A binder for this site had to accommodate two neighbouring tyrosines on a loop, each with a ring to cover and a hydroxyl to satisfy, next to a glycine and a mix of acidic and basic side chains. The target was a helix-turn-helix type 11 domain-containing protein from Lachnoanaerobaculum, possibly a single domain of it.

Target sequence: MDEKHKLCEKVRQQANIDSIRERTHLTAEDIAYLLSRSISVAYKILNDLNSDLEAEGYYTVRGRVPKKYFCDRFNIPYESVS

Starting antibody Fv: VH: EVKLQESGGGLVQPGGSLKLSCATSGFTFSKYVMYWVRQTPEKRLEWVAYITGYEGETYYPDTVKGRFTISRDNAKNTLYLQMSRLKSEDTAMYYCARAGKGGAMDYWGQGTTVTVSS VL: DIVLTQSPSSLSASLGDTITITCHASQNDERYLSWYQQKPGNIPKLLIYKASSLHTGVPSRFSGSGSGTGFTLTISSLQPEDIATYYCQQGFELSVTFGGGTKLEIK

Modelled complex:
Amino acid sequence: MDEKHKLCEKVRQQANIDSIRERTHLTAEDIAYLLSRSISVAYKILNDLNSDLEAEGYYTVRGRVPKKYFCDRFNIPYESVS
Amino acid sequence: EVKLQESGGGLVQPGGSLKLSCATSGFTFSKYVMYWVRQTPEKRLEWVAYITGYEGETYYPDTVKGRFTISRDNAKNTLYLQMSRLKSEDTAMYYCARAGKGGAMDYWGQGTTVTVSS
Amino acid sequence: DIVLTQSPSSLSASLGDTITITCHASQNDERYLSWYQQKPGNIPKLLIYKASSLHTGVPSRFSGSGSGTGFTLTISSLQPEDIATYYCQQGFELSVTFGGGTKLEIK
Repeated sequence: MDEKHKLCEKVRQQANIDSIRERTHLTAEDIAYLLSRSISVAYKILNDLNSDLEAEGYYTVRGRVPKKYFCDRFNIPYESVS
Repeated sequence: EVKLQESGGGLVQPGGSLKLSCATSGFTFSKYVMYWVRQTPEKRLEWVAYITGYEGETYYPDTVKGRFTISRDNAKNTLYLQMSRLKSEDTAMYYCARAGKGGAMDYWGQGTTVTVSS
Repeated sequence: DIVLTQSPSSLSASLGDTITITCHASQNDERYLSWYQQKPGNIPKLLIYKASSLHTGVPSRFSGSGSGTGFTLTISSLQPEDIATYYCQQGFELSVTFGGGTKLEIK
């Protein structure tokens, strides 16, 4: 039981990072995963990042944020998620 | 307070080159999308180039693509426009501008005049 | 590329009038239309962004409306300082264009 649940979590975590590496933009679910925060907090972060981007003259897409922008703002090496 | 100031305009012969500068202060320059926009003697406004902040990607209309290069030096808070193979049609007042919400140009410099004449 | 067609190209109106200026986009531009004012001898200044949002410090007698391909700048209670040329501008991904301008005079 415990070992099956641990294996399921490892498979889920690997699928998350593999999916993130393939994309140029992040969803709130990606942010929640990368920052180990709740989905509610991740939506706030996503919305704040897109608000900042818009104020800085970028076109934004609802529900998405550029992965490079996120990495720059959180001091995450882009290569670690690409 | 946001300030933008262009310099480097002047009189140049057709086929010549010129480099414009735009000194900025009062905002975190490296984050913002920046424009060059020109106003012709007929008072038409024309976009010339823009450059993104964190990725430094550049974009141009076909009228100047291959002849003009926008660049930025984030350490000096300065935007540049390198113009080459200048034509009489490039005669204009050149403004730098900061992009804000909706791609709107919320702050403009005072402009620098470029005259291309033999 | 989106072509912006402003009309009229020039307009003469009386103090206190309400006037409208239109900007027609050759393609649907639902989000990213701006309006600028350029008084004689001055640099352009932003009035309206995202079709209808008033820029900071702009008098409330200025308003913008529209979506898709048709946009309108409305100036109510015209004042002497409203003598200017007005430009619309769209910023769509990878491309930026301006309208031809509308010169407003007050008789």

Binder residues are labelled HC (heavy chain) or LC (light chain) and numbered sequentially along each chain. Every structure and binding effect described here was computed, not measured.

In the starting model, the HC loops lay along target Ala55 to Tyr58 and reached target Lys68 and Tyr69, while the LC met target Tyr59 and Glu54. Each design was compared with the baseline, the best design up to that point.

## Design 1

With HC Val33 to Tyr, HC Gly53 to Ala and LC Tyr32 to Lys, predicted binding came out far weaker than for the starting baseline. HC Val33 had shared a backbone hydrogen bond with target Glu56 and rested against Gly57 and Tyr58. The HC Gly53 backbone had bonded to target Tyr58, and LC Tyr32 had covered target Tyr59. No reliable complex emerged, so crowding near target Tyr58 was only a possible cause.

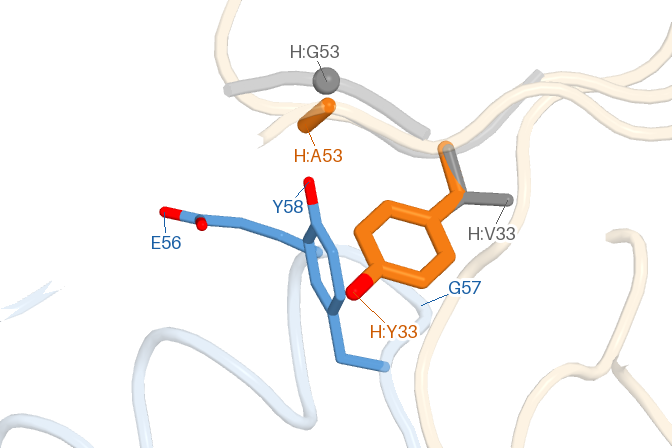
HC Val33 to Tyr and HC Gly53 to Ala, overlaid on the earlier pose, with old side chains gray, new ones orange and target Glu56, Gly57 and Tyr58 blue. In every panel, a dashed line is a polar contact in that particular model; only those that persist from model to model count as bonds in the text.

## Design 2

The binder with HC Tyr54 to Arg and LC Phe92 to Ser was expected to bind more avidly than the baseline. HC Tyr54 had contacted target Tyr58, Lys68 and Tyr69. The arginine instead lay against target Asp72, a plausible charge match, while HC Glu55 gained contact with both of those tyrosines and hydrogen-bonded to target Tyr58. LC Ser92 grazed target Tyr59, whereas the phenylalanine had made no lasting contact. Both changes entered the baseline, their contributions unseparated.

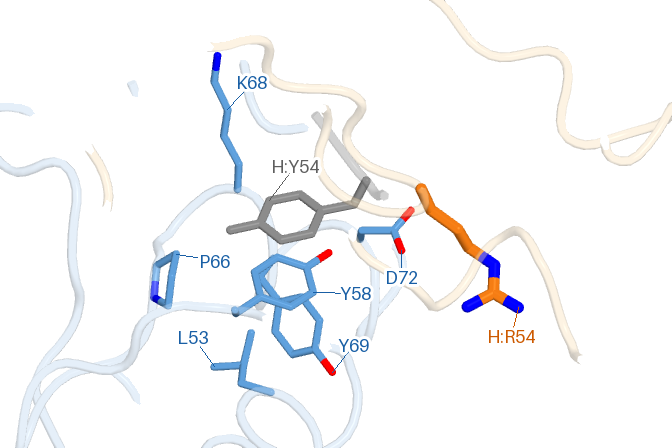
HC Tyr54 to Arg, with target Tyr58, Lys68, Tyr69 and Asp72.

## Design 3

HC Gly103 to Leu with LC Ser92 to Thr seemed to diminish predicted affinity greatly. Both old residues had brushed target Tyr59, and the glycine also target Gly57. The variant could not be placed with confidence, but leucine may have needed more room than this loop offered.

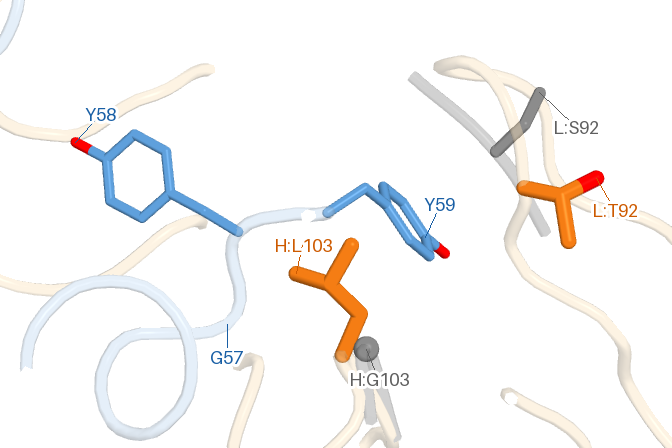
HC Gly103 to Leu and LC Ser92 to Thr, overlaid on the earlier pose beside target Gly57, Tyr58 and Tyr59.

## Design 4

Our model estimated that HC Gly103 to Thr with LC Gly91 to Phe sharply diminished binding. Both glycines had lightly touched target Tyr59. A glycine can matter for the space it leaves, and a branched or aromatic replacement might have filled that space, although no dependable structure showed this.

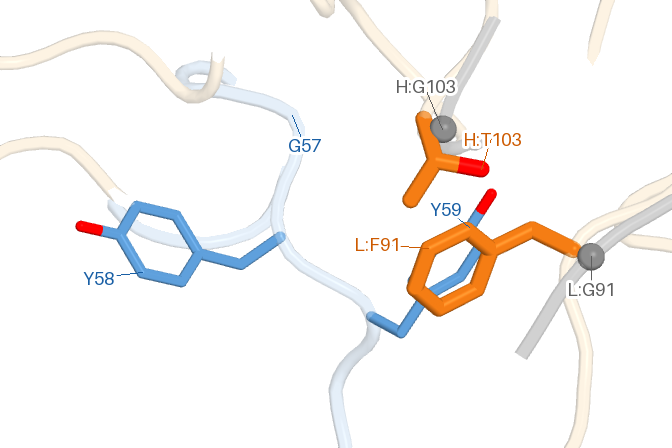
LC Gly91 to Phe and HC Gly103 to Thr, overlaid on the earlier pose beside target Gly57, Tyr58 and Tyr59.

## Design 5

As for HC Tyr35 to Phe, HC Gly53 to Tyr and HC Gly102 to Val, the prediction was much looser binding. In the baseline, HC Tyr35 hydrogen-bonded to target Tyr59, the HC Gly53 backbone bonded to target Tyr58, and HC Gly102 skimmed target Glu54. The changes removed a hydroxyl and added bulk. Either could have hurt, and the new arrangement remained uncertain.

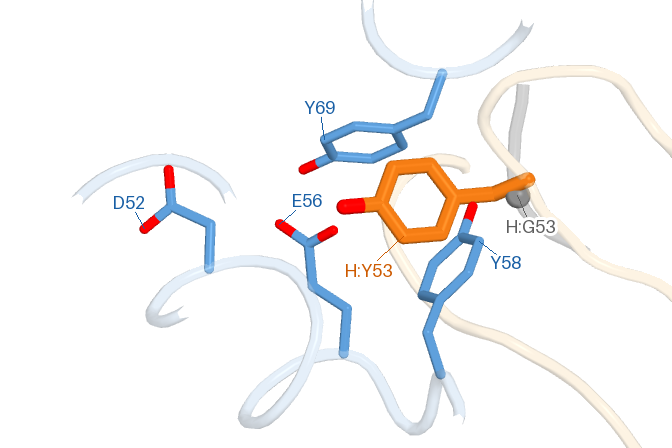
HC Gly53 to Tyr, overlaid on the earlier pose near target Asp52, Glu56, Tyr58 and Tyr69.

## Design 6

With HC Gly53 to Met, HC Glu55 to Val and LC Gly91 to Glu, computed binding came out far weaker than for the baseline. No trustworthy pose was found. Valine's side chain could not reproduce the hydrogen bond from HC Glu55 to target Tyr58, and the glycine replacements would have brought bulk beside that tyrosine and charge beside target Tyr59.

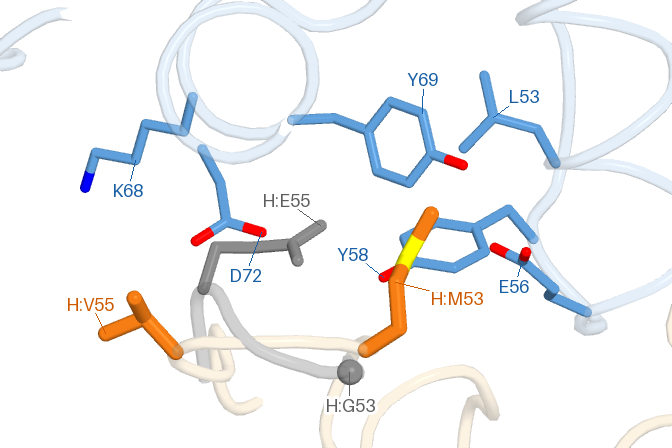
HC Glu55 to Val and HC Gly53 to Met, overlaid on the earlier pose near target Glu56, Tyr58, Lys68 and Tyr69.

## Design 7

The binder with HC Gly100 to Arg, HC Gly103 to Ile and LC Gly91 to Tyr was expected to bind far less avidly than the baseline. Between them, these glycines had grazed target Glu54, Ala55, Gly57 and Tyr59. Large side chains may have prevented that close approach or reshaped the loops, but the new complex was too uncertain to tell.

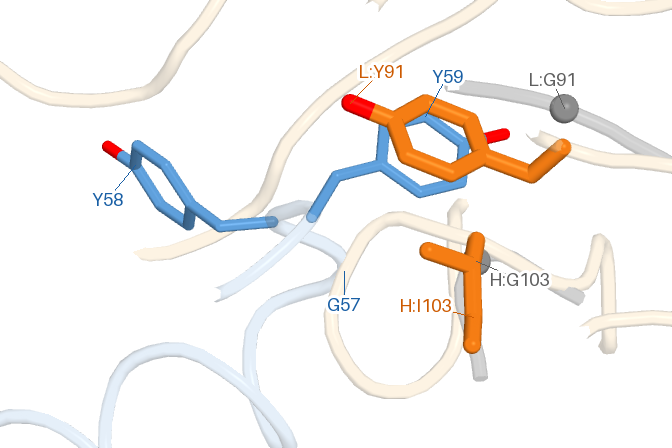
LC Gly91 to Tyr and HC Gly103 to Ile, overlaid on the earlier pose beside target Gly57, Tyr58 and Tyr59.

## Design 8

HC Val33 to Ala, HC Thr52 to Glu and LC Val96 to Gly seemed to cut predicted affinity severely. HC Val33 and HC Thr52 had both rested against target Tyr58, and LC Val96 against target Tyr59. Shortening the valines perhaps withdrew nonpolar support from both rings, though the variant had no reliable placement.

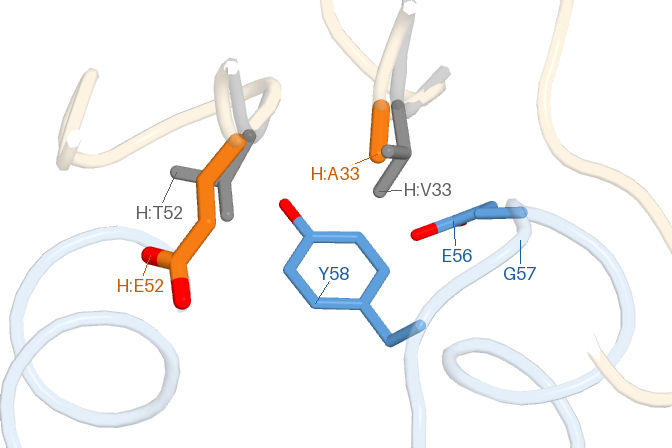
HC Val33 to Ala and HC Thr52 to Glu, overlaid on the earlier pose beside target Glu56, Gly57 and Tyr58.

## Design 9

Our model estimated that HC Glu55 to Tyr, HC Gly103 to Tyr and LC Lys50 to Tyr greatly diminished binding. Tyrosine could not preserve the salt bridge from LC Lys50 to target Glu54. The design also replaced a hydrogen-bond partner of target Tyr58 and added a ring where glycine had approached target Tyr59. Its own contacts could not be established.

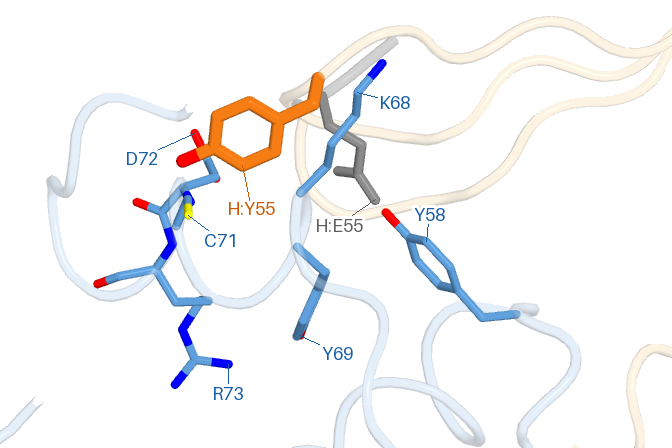
HC Glu55 to Tyr, overlaid on the earlier pose near target Tyr58, Lys68, Tyr69 and Asp72.

## Design 10

For HC Glu55 to Trp with HC Ala99 to Gly, the prediction was looser binding than the baseline's. Tryptophan kept contact with target Lys68 and Tyr69 but lost the glutamate's hold on Tyr58, to which the HC Arg54 backbone now bonded. HC Glu57 left target Lys68. HC Ala99 had fitted against target Gly57, whereas glycine only skimmed that stretch, so the missing methyl group may have contributed.

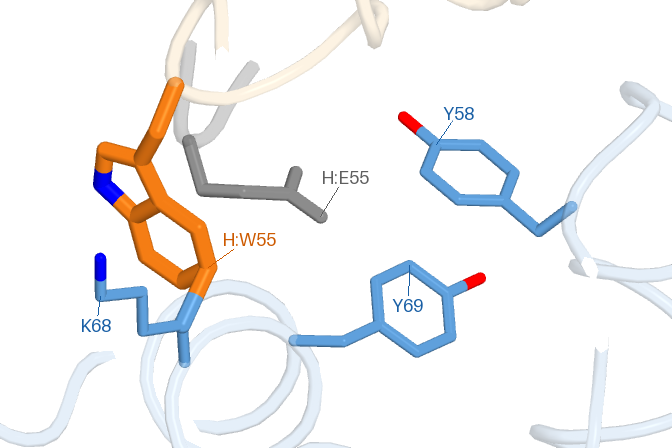
HC Glu55 to Trp, with target Tyr58, Lys68 and Tyr69.

## Design 11

With HC Thr52 to Glu, HC Glu55 to Trp and HC Ala99 to Gly, modelled binding came out weaker than for the baseline. HC Glu52 still met target Tyr58, the tryptophan spread across target Leu53, Tyr58, Lys68 and Tyr69, and HC Arg54 traded target Asp72 for a salt bridge with Glu56. However, HC Gly99 again made only glancing contact, and HC Tyr35 lost its hydrogen bond to target Tyr59. The gains apparently did not cover the losses.

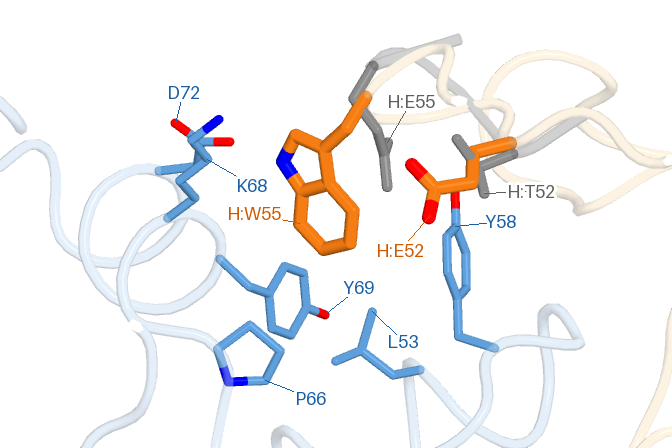
HC Glu55 to Trp and HC Thr52 to Glu near target Leu53, Tyr58, Lys68 and Tyr69, with the old binder overlaid on the new pose.

## Design 12

The binder with HC Lys31 to Gly, LC Gln89 to Arg and LC Ser92 to Ile was expected to bind far less avidly than the baseline. HC Lys31 had lain against target Glu56, which glycine scarcely reached. LC Arg89 lost the glutamine's light touch on target Tyr59, while LC Ile92 kept the serine's. The bond from HC Tyr35 to target Tyr59 also disappeared, as did contacts with target Lys68 and Asp72, suggesting a wider disturbance.

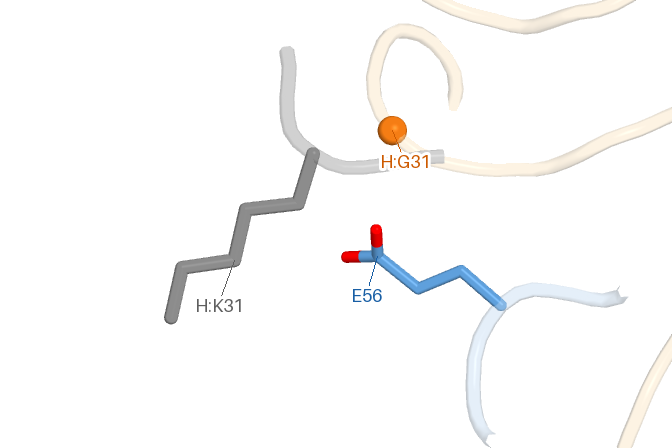
HC Lys31 to Gly, with target Glu56.

## Design 13

LC Tyr32 to Trp with LC Gln89 to His seemed to diminish predicted affinity. In this baseline LC Tyr32 only brushed target Glu54, and the larger ring found no stable partner. Histidine, like glutamine, grazed target Tyr59. These small local differences explained little, although HC contacts with target Lys68, Tyr69 and Asp72 were also lost.

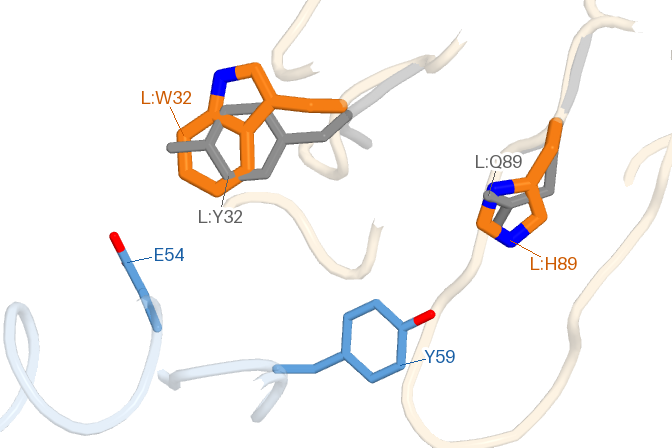
LC Tyr32 to Trp and LC Gln89 to His near target Glu54 and Tyr59, with the old binder overlaid on the new pose.

## Design 14

Our model estimated that HC Glu55 to Trp, HC Gly103 to Ala and LC Leu94 to Glu greatly boosted binding, and all three entered the baseline. Tryptophan lay against target Tyr58, Lys68 and Tyr69, whose rings and lysine methylenes plausibly suited a broad aromatic face. Alanine settled against target Tyr59, which glycine had only brushed. HC Arg54 left target Asp72 for a salt bridge with Glu56 and a backbone hydrogen bond to Tyr58, while HC Glu57 lost its salt bridge to target Lys68.

Neither residue at LC 94 held a steady contact. No change was isolated, and the same tryptophan had appeared in losing designs alongside HC Gly99, so context evidently mattered.

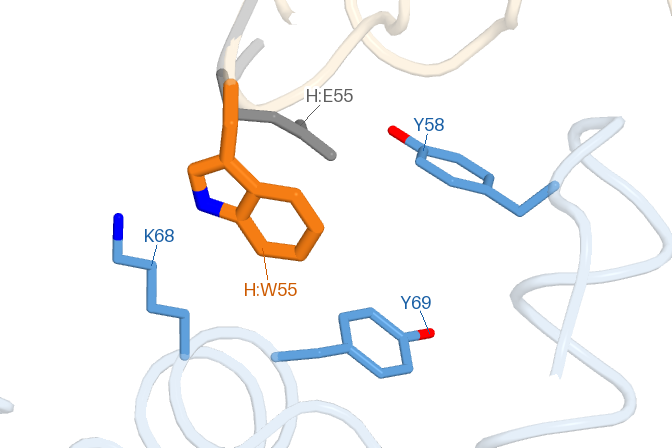
HC Glu55 to Trp near target Tyr58, Lys68 and Tyr69, with the old binder overlaid on the new pose.

## Design 15

As for HC Ala99 to Gly, HC Ala103 to Gly and LC Val96 to Ser, predicted binding was much looser than the new baseline's. Without the alanine methyl groups, contacts with target Gly57 and Tyr59 became marginal, and serine lost the valine's slight reach to Tyr59. HC Tyr50 also left that ring, and LC Arg31 lost its hydrogen bonds to target Thr60. Small nonpolar groups may have helped seat the whole target loop.

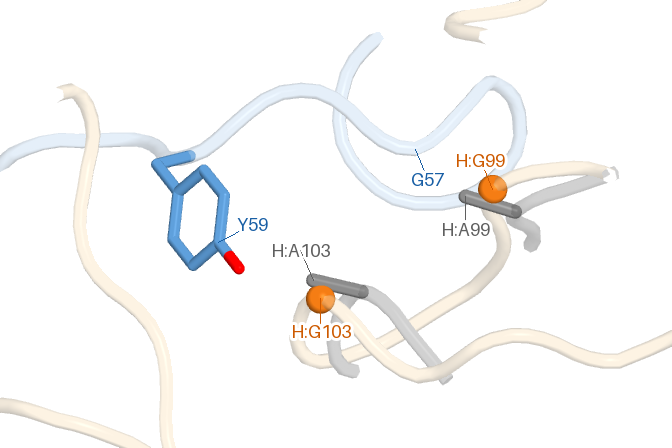
HC Ala99 to Gly and HC Ala103 to Gly, with target Gly57 and Tyr59.

## Design 16

With HC Tyr35 to Ile and HC Gly100 to Thr, computed binding came out far weaker than for the baseline. Isoleucine gave up the hydrogen bond to target Tyr59 and made no lasting contact in exchange. Threonine, like glycine, merely skimmed target Glu54, Ala55 and Gly57. The missing tyrosine was the more visible explanation, but strain from replacing glycine could not be excluded.

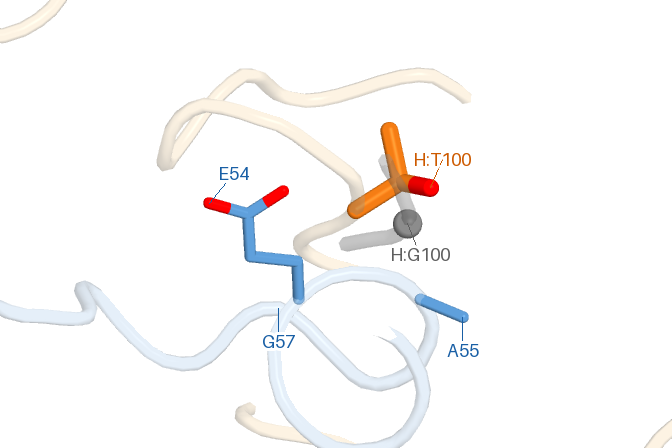
HC Gly100 to Thr, with target Glu54, Ala55 and Gly57.

## What the predictions favoured

Design 14 was the best overall, with far stronger predicted binding than the start and a moderately confident interface. It carried HC Tyr54 to Arg, HC Glu55 to Trp, HC Gly103 to Ala, LC Phe92 to Ser and LC Leu94 to Glu.

Final sequence: VH: EVKLQESGGGLVQPGGSLKLSCATSGFTFSKYVMYWVRQTPEKRLEWVAYITGRWGETYYPDTVKGRFTISRDNAKNTLYLQMSRLKSEDTAMYYCARAGKGAAMDYWGQGTTVTVSS VL: DIVLTQSPSSLSASLGDTITITCHASQNDERYLSWYQQKPGNIPKLLIYKASSLHTGVPSRFSGSGSGTGFTLTISSLQPEDIATYYCQQGSEESVTFGGGTKLEIK

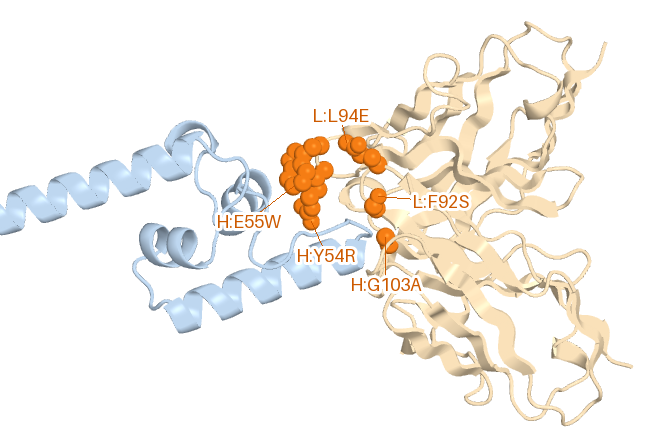
The final complex, with the target pale blue, the binder pale orange and side chains that differ from the start as orange spheres.

The predictions favoured a close fit around both tyrosines of the target loop. Target Tyr58 was held by compact HC Val33 and HC Thr52, backbone bonds from HC Gly53 and HC Arg54, and the broad ring of HC Trp55. Target Tyr59 took a hydrogen bond from HC Tyr35, aromatic contact from HC Tyr50 and LC Tyr32, and a methyl group from HC Ala103. Between them, HC Ala99 fitted against target Gly57. Around this core, positive HC Arg54 and LC Lys50 paired with target Glu56 and Glu54 respectively, HC Lys31 lay against target Glu56, and LC Arg31 and LC Tyr32 hydrogen-bonded to target Thr60.

Because changes always came in groups, the cautions remained inferences. The predictions favoured keeping glycine at HC 53, HC 100 and LC 91, and going no larger than alanine at HC 103. They disfavoured designs that removed the HC Tyr35 hydroxyl or trimmed the small nonpolar side chains of HC Val33, HC Ala99 and LC Val96.